Designing a minibinder against an Acinetobacter PH domain-containing protein

The target is a PH domain-containing protein from Acinetobacter: MFIQKGKIRFSQKEVWNLDTHLAKIIFIGLVQFKQSKRHGTPSAFLTESTIEHPFGTATEETRQAWEETLDQMIYAFSPQQEYDEIEPSIYDLKIIEDVERQSNSDDSIPIKMLTIPKAGITERDIETYKQRKQQWEQADILKREQGRILFAKYFHCLWD

The starting minibinder: MSAAERRLKKRRLRRLVREKFGDVGVPLENIIVAAVVEFLLEGDDGVELAVVAIYAASGADDDDEYDEYEDHLQEVLDEFRREDR

Here is the predicted structure of the unmutated complex.
Amino acid sequence: MFIQKGKIRFSQKEVWNLDTHLAKIIFIGLVQFKQSKRHGTPSAFLTESTIEHPFGTATEETRQAWEETLDQMIYAFSPQQEYDEIEPSIYDLKIIEDVERQSNSDDSIPIKMLTIPKAGITERDIETYKQRKQQWEQADILKREQGRILFAKYFHCLWD
Amino acid sequence: MSAAERRLKKRRLRRLVREKFGDVGVPLENIIVAAVVEFLLEGDDGVELAVVAIYAASGADDDDEYDEYEDHLQEVLDEFRREDR
Repeated sequence: MFIQKGKIRFSQKEVWNLDTHLAKIIFIGLVQFKQSKRHGTPSAFLTESTIEHPFGTATEETRQAWEETLDQMIYAFSPQQEYDEIEPSIYDLKIIEDVERQSNSDDSIPIKMLTIPKAGITERDIETYKQRKQQWEQADILKREQGRILFAKYFHCLWD
Repeated sequence: MSAAERRLKKRRLRRLVREKFGDVGVPLENIIVAAVVEFLLEGDDGVELAVVAIYAASGADDDDEYDEYEDHLQEVLDEFRREDR
């Protein structure tokens, strides 16, 4: 997105993947909003009414609940991560000659990268890793969905 | 670029970003580092997003700090390209 002569414009690439691009804007905005510390605590997080505080008050617990809600929103709009960025990989990268392709240069050898299990990794270890990866991916989908729901629910609270 | 190659580049960039910003007293949370790395891999347009993300996360509001973070990220990219050769 860029602003030119009072117009907001998206590139053609940004429109093709509008959700991804808008997520970046929302992510940065929420990060800045949370960091500012000037935002108030929404009424849904305030304590009960008292004579001195007829509309409730913010406590450390209620502020923390709002901060955690903001964290869930931020996570939902953060760039997608891969499981092997969260947990140690069981694979190594190896570079081998790609005998199925040819180079136009005598000094250039066609190569490809392979992922192979690290030494000592068993077939059972591979199955366990794949199962944990799938479980993580499903949990991540749900976590991001929850953060999007919270963003929609508390959108009217994103001011300071 | 293959998925395996991309994962390797991400791991290298995460290390360089954490080291650089830790060294200059602007430690970054994991979610910010992950986002910065993704933005840096998007090319020249992504570098500006990465600077903006660090600037937002740090709570800075000074143009001098923005320029410093941009310079720091450029140093990270220069080191990354040197390792990638």

All structures and binding changes here are computed predictions, not experimental observations.

1. Q: Is E5R/E38A predicted to be beneficial, detrimental or neutral? A: Strongly detrimental. In the starting design, our first parent, E5 rests on target M113, while E38 rests on target P79 near the like-charged E85. Removing that repulsion might seem helpful, but the mutant has no reliable bound structure, and either swap could be responsible.

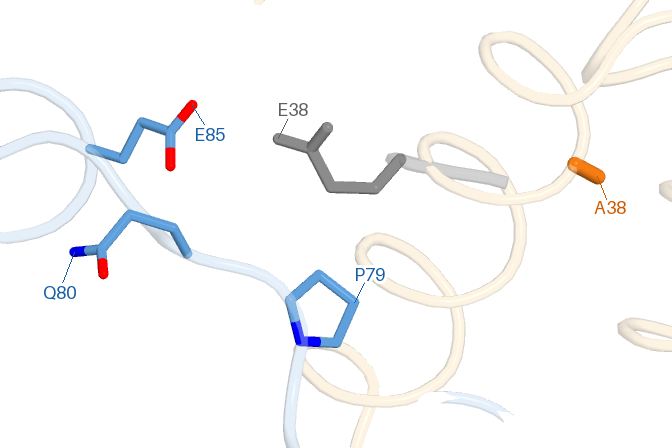
E38A overlaid on the parent's pose near target P79, Q80 and E85, with the old side chain gray, the new one orange and target residues blue. Only one of the repeated predictions is pictured each time, with dashes for its possible hydrogen bonds; only those that persist from model to model count as bonds in the text.

2. Q: Is L8Y/A53L likely to strengthen binding? A: Yes, likely. On helix 3, A53 only grazes target I28, whereas leucine reaches F27, I28 and V31. Covering this hydrophobic patch plausibly outweighs the losses: Y8 drops leucine's contact with target L93, and binder I31 and V52 lose target I74 and I28, respectively. This mutant becomes the parent.

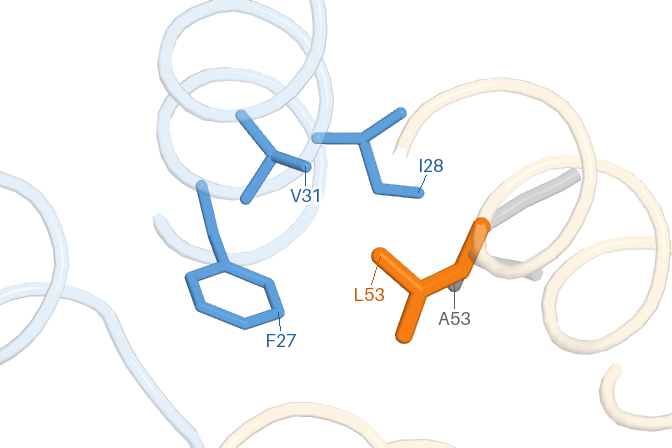
A53L with target F27, I28 and V31.

3. Q: Is it true that L53K/A56W would leave binding unaffected? A: No, predicted binding drops sharply, and no convincing complex forms. Lysine brings a charge to the greasy patch L53 covered, and tryptophan may be too large where A56 meets target Q32.

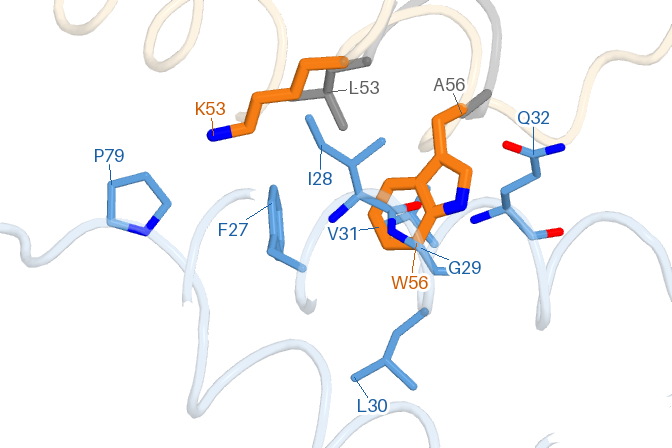
A56W and L53K overlaid on the parent's pose, near target F27, I28, V31 and Q32.

4. Q: Suppose we introduce E38R/L49M. What happens to binding? A: It is predicted to fall steeply. L49, on helix 3, only brushes target K24 and I28. Arginine at 38 could in principle complement target E85, but might instead be repelled by K24. With no trustworthy pose, the cause stays open.

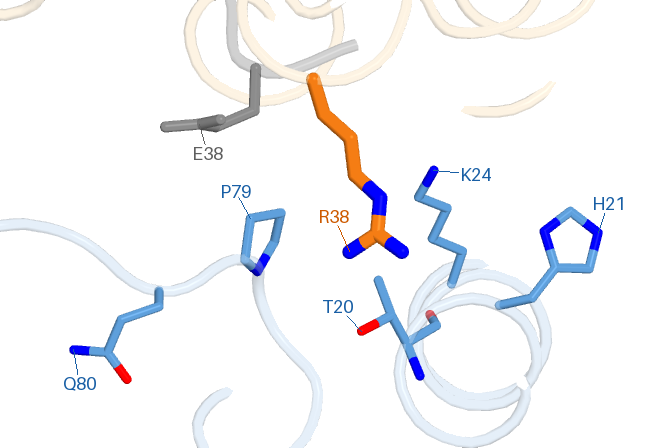
E38R overlaid on the parent's pose, near target T20, H21, K24, P79 and Q80.

5. Q: I need a binder at least as good as the parent. Does K10E/F39Q clear that bar? A: No, its predicted binding falls far short, with no dependable pose. K10 forms a salt bridge with target E85, so glutamate would turn attraction into repulsion. Glutamine also removes the ring that lies against target K24.

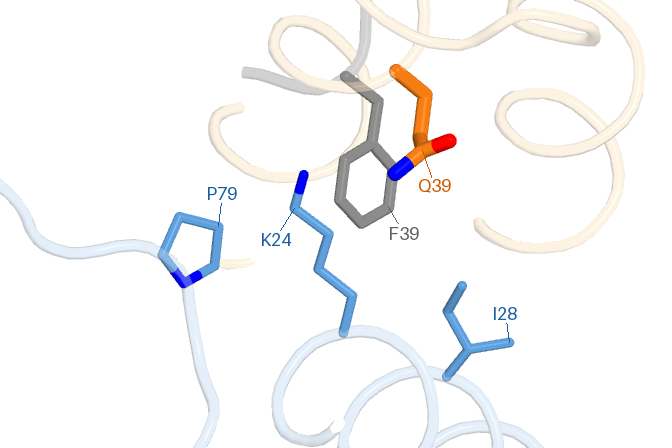
F39Q with target K24, I28 and P79.

6. Q: Which label fits E5I/I31H: beneficial, detrimental or neutral? A: Detrimental, the model says. I5 still touches target M113, but H31 gives up isoleucine's contacts with target F27, Y75 and S78. A polar ring probably suits this largely aromatic surface poorly.

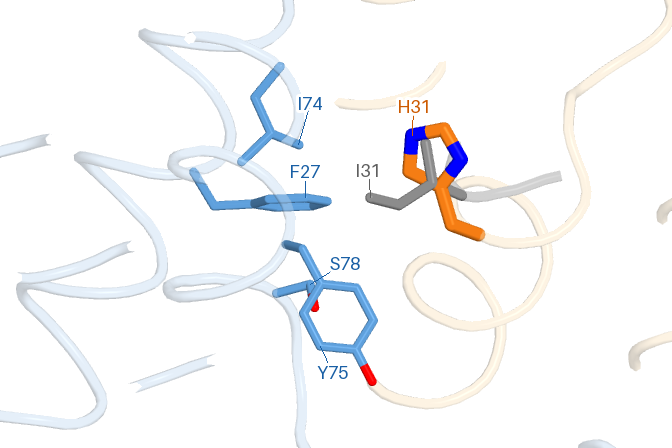
I31H with target F27, I74, Y75 and S78.

7. Q: Is R14S/A35F/E38I/L49M likely to strengthen binding? A: No, it probably weakens it greatly, and the docking is uncertain. Serine shortens the side chain that reaches target E85, and phenylalanine may not fit where A35 nestles against target F27 and P79. E38 and L49 change too, so blame cannot be assigned.

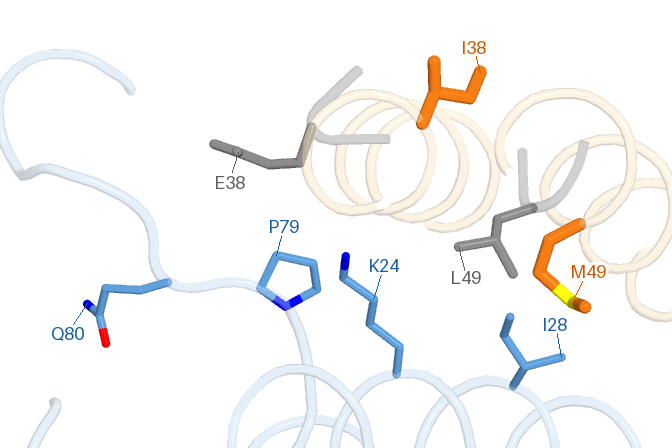
L49M and E38I overlaid on the parent's pose, near target K24, I28, P79 and Q80.

8. Q: Would E5I/L49M/A57S/G59T leave binding unaffected? A: No, a large drop is predicted, with no credible pose. Binder A57 skims target V31 and Q35, and the loop residue G59 skims Q35. Such light contacts explain little, though threonine could strain a loop that needs glycine's flexibility.

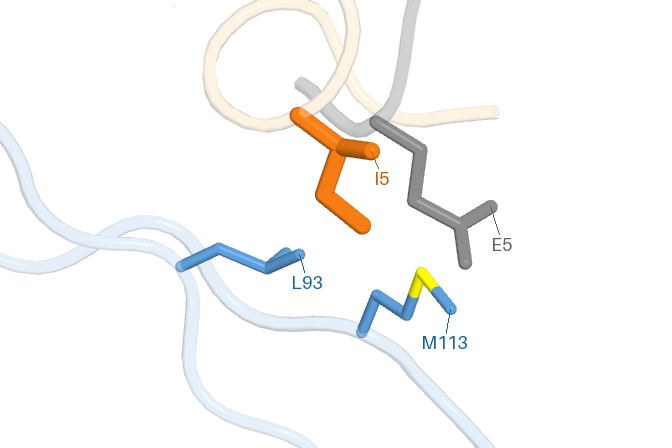
E5I overlaid on the parent's pose, near target L93 and M113.

9. Q: What happens to binding if we introduce A4V/R11F/E38V/F39Y? A: Predicted binding decreases sharply, leaving no reliable complex. On helix 1, A4 hardly reaches target L93 and T115, and R11 has no stable partner. That casts suspicion on helix 2, where the swaps alter the contacts with target P79 and K24.

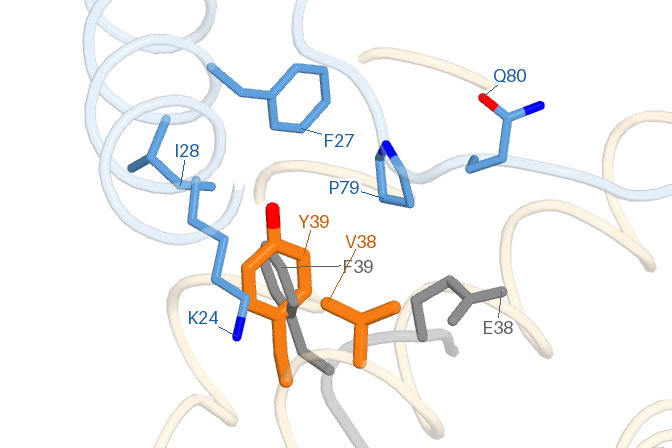
F39Y and E38V with target K24, F27, I28, P79 and Q80.

10. Q: Is R14K/E42D at least as good as the parent? A: Yes, it roughly matches it in the prediction. K14 makes a salt bridge with target E85, which arginine rested against, and D42 keeps the bridge to target K24. Preserving both charges seems sufficient, but with no gain the parent stays.

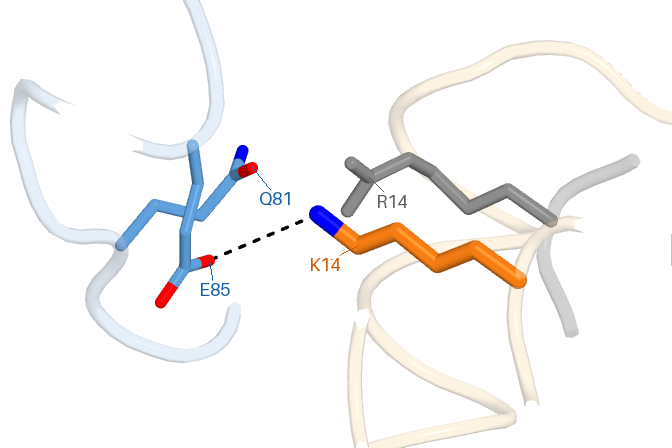
R14K with target Q81 and E85.

11. Q: Is E38M/L53W/A57Y/S58L beneficial, detrimental or neutral? A: Heavily detrimental by prediction, with no settled pose. Three larger side chains arrive on helix 3, facing the target's F27, I28, V31 and Q35, and may crowd it. E38 is replaced as well, which confounds that reading.

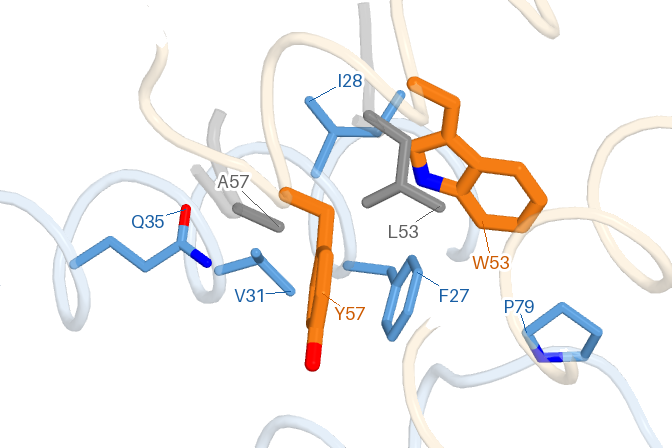
L53W and A57Y with target F27, I28, V31, Q35 and P79.

12. Q: Should we expect F39V/L53M to strengthen binding? A: No, it probably weakens it. V39 still meets target K24, and M53 keeps F27 and I28 but loses V31. Binder I31, I32 and V52 gain contacts, and E38 no longer sits close to target E85. Apparently none of this makes up for the smaller side chain at 39 or the altered fit at 53.

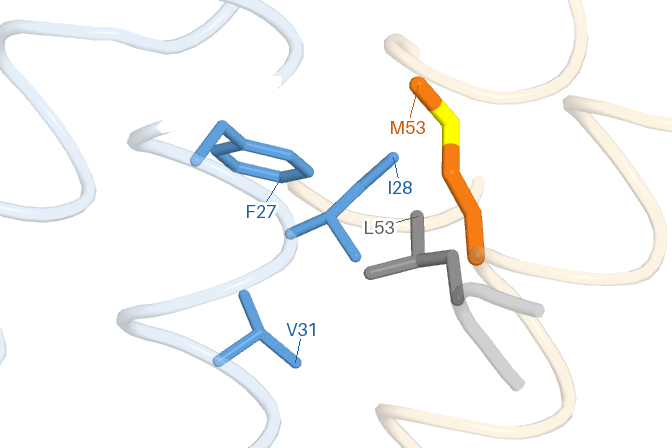
L53M with target F27, I28 and V31.

13. Q: Is it true that I31L/A34N/F39W/S58V would leave binding unaffected? A: No, predicted binding rises. Where F39 touched only target K24, tryptophan spans K24, F27, I28 and P79. N34 firms up a faint contact with target Q81, and binder V52 regains I28. L31 keeps isoleucine's partners, and V58 still just grazes target Q35. The broad indole ring is a plausible contributor, though not isolated, and all four swaps enter the parent.

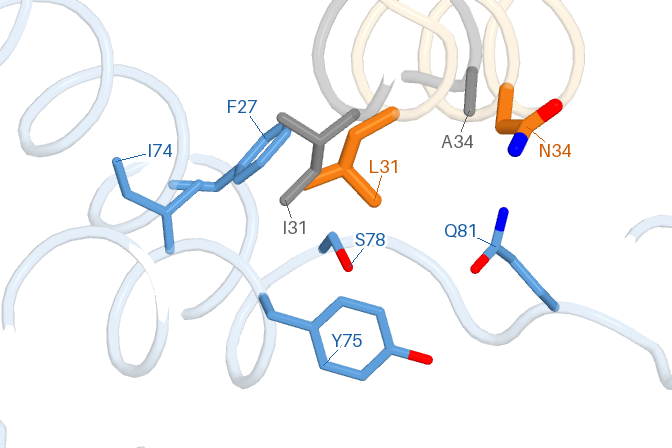
I31L and A34N with target F27, I74, Y75, S78 and Q81.

14. Q: Say we introduce N34L/E38N/V52F/A56F. How does binding respond? A: It is predicted to plunge, and the pose becomes unreliable. Two phenylalanines replace small residues against target I28 and Q32, possibly prying helix 3 away. The polar partner of target Q81 also goes, as does E38.

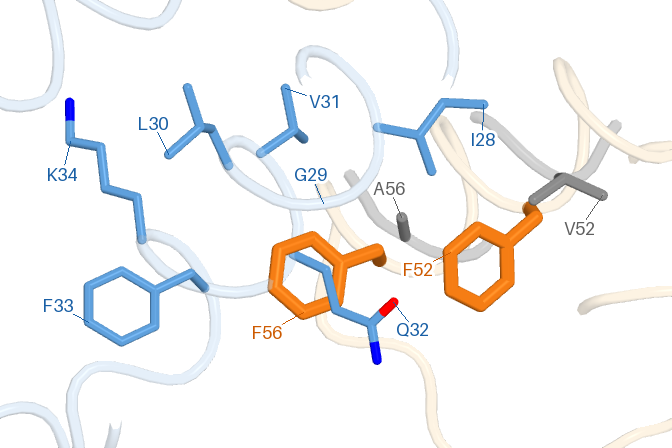
A56F and V52F overlaid on the parent's pose, near the target stretch from I28 to K34.

15. Q: Does R11M/V52D bind at least as well as the parent? A: Yes, and it is predicted to surpass it. Neither arginine nor methionine at 11 holds a lasting target contact, and D52 touches target I28 less than valine did. The contacts do not explain the gain. This mutant becomes the parent.

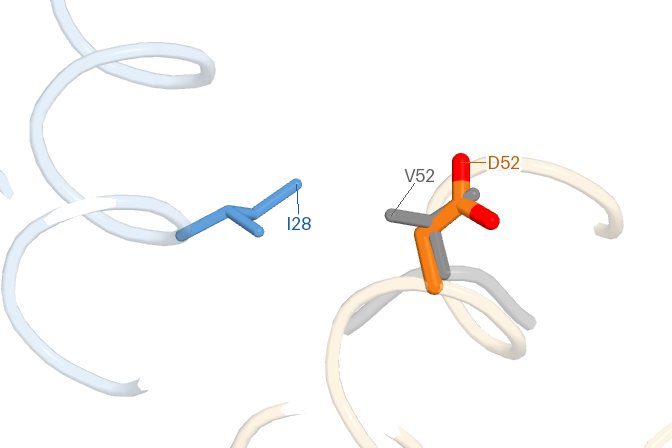
V52D with target I28.

16. Q: Which label does L31I/F80R earn: beneficial, detrimental or neutral? A: Strongly detrimental in the model, with no believable pose. L31 sits on target F27, Y75 and S78, but isoleucine did so in earlier parents. F80, on the binder's helix 4, has no steady contact with the target, so arginine there may instead disturb the binder's fold.

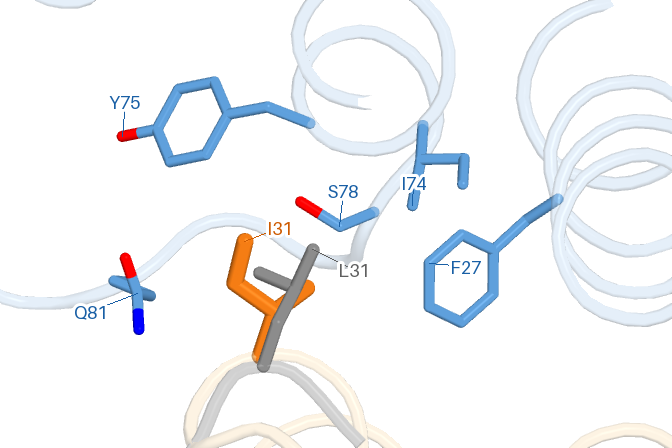
L31I with target F27, I74, Y75, S78 and Q81.

The best design is mutant 15, which carries L8Y/R11M/I31L/A34N/F39W/V52D/A53L/S58V. Its modelled interface is confident, and it is predicted to bind far better than the start: MSAAERRYKKMRLRRLVREKFGDVGVPLENLIVNAVVEWLLEGDDGVELAVDLIYAAVGADDDDEYDEYEDHLQEVLDEFRREDR

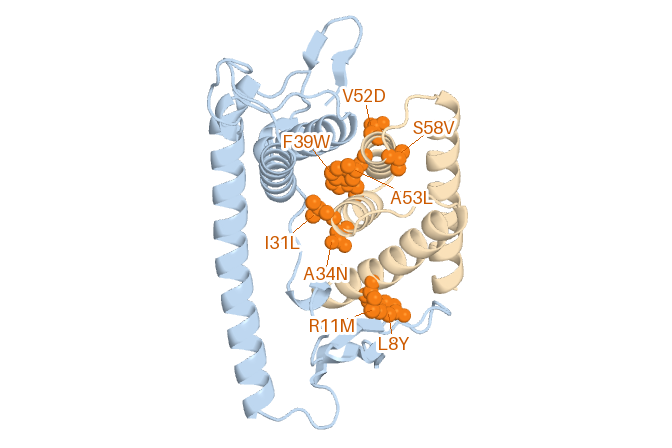
The final complex, with the target pale blue, the binder pale orange and side chains that differ from the start as orange spheres.

So what does this target want? The predictions favor hydrophobic cover for its F27, I28 and V31, supplied by binder L53 and W39, with I32 on V31 and leucine or isoleucine at 31 reaching toward Y75. They favor small residues at binder positions 35 and 56, and accommodate a polar N34 beside target Q81.

Around that core, the favored designs use complementary charges: binder R7 with target D84, K10 with E85, and an acid at 42 with K24. On helix 1, E5 meets target M113, and Y8 ends up against both L93 and M113.

The predictions argue against polar or charged residues at 31 and 53, shrinking 39, reversing the charge at 10, and piling aromatics onto helix 3. E38, on target P79, and L49, on target K24, also look best left alone, since every mutant changing either fares far worse. No swap is tested singly, so these preferences remain inferences.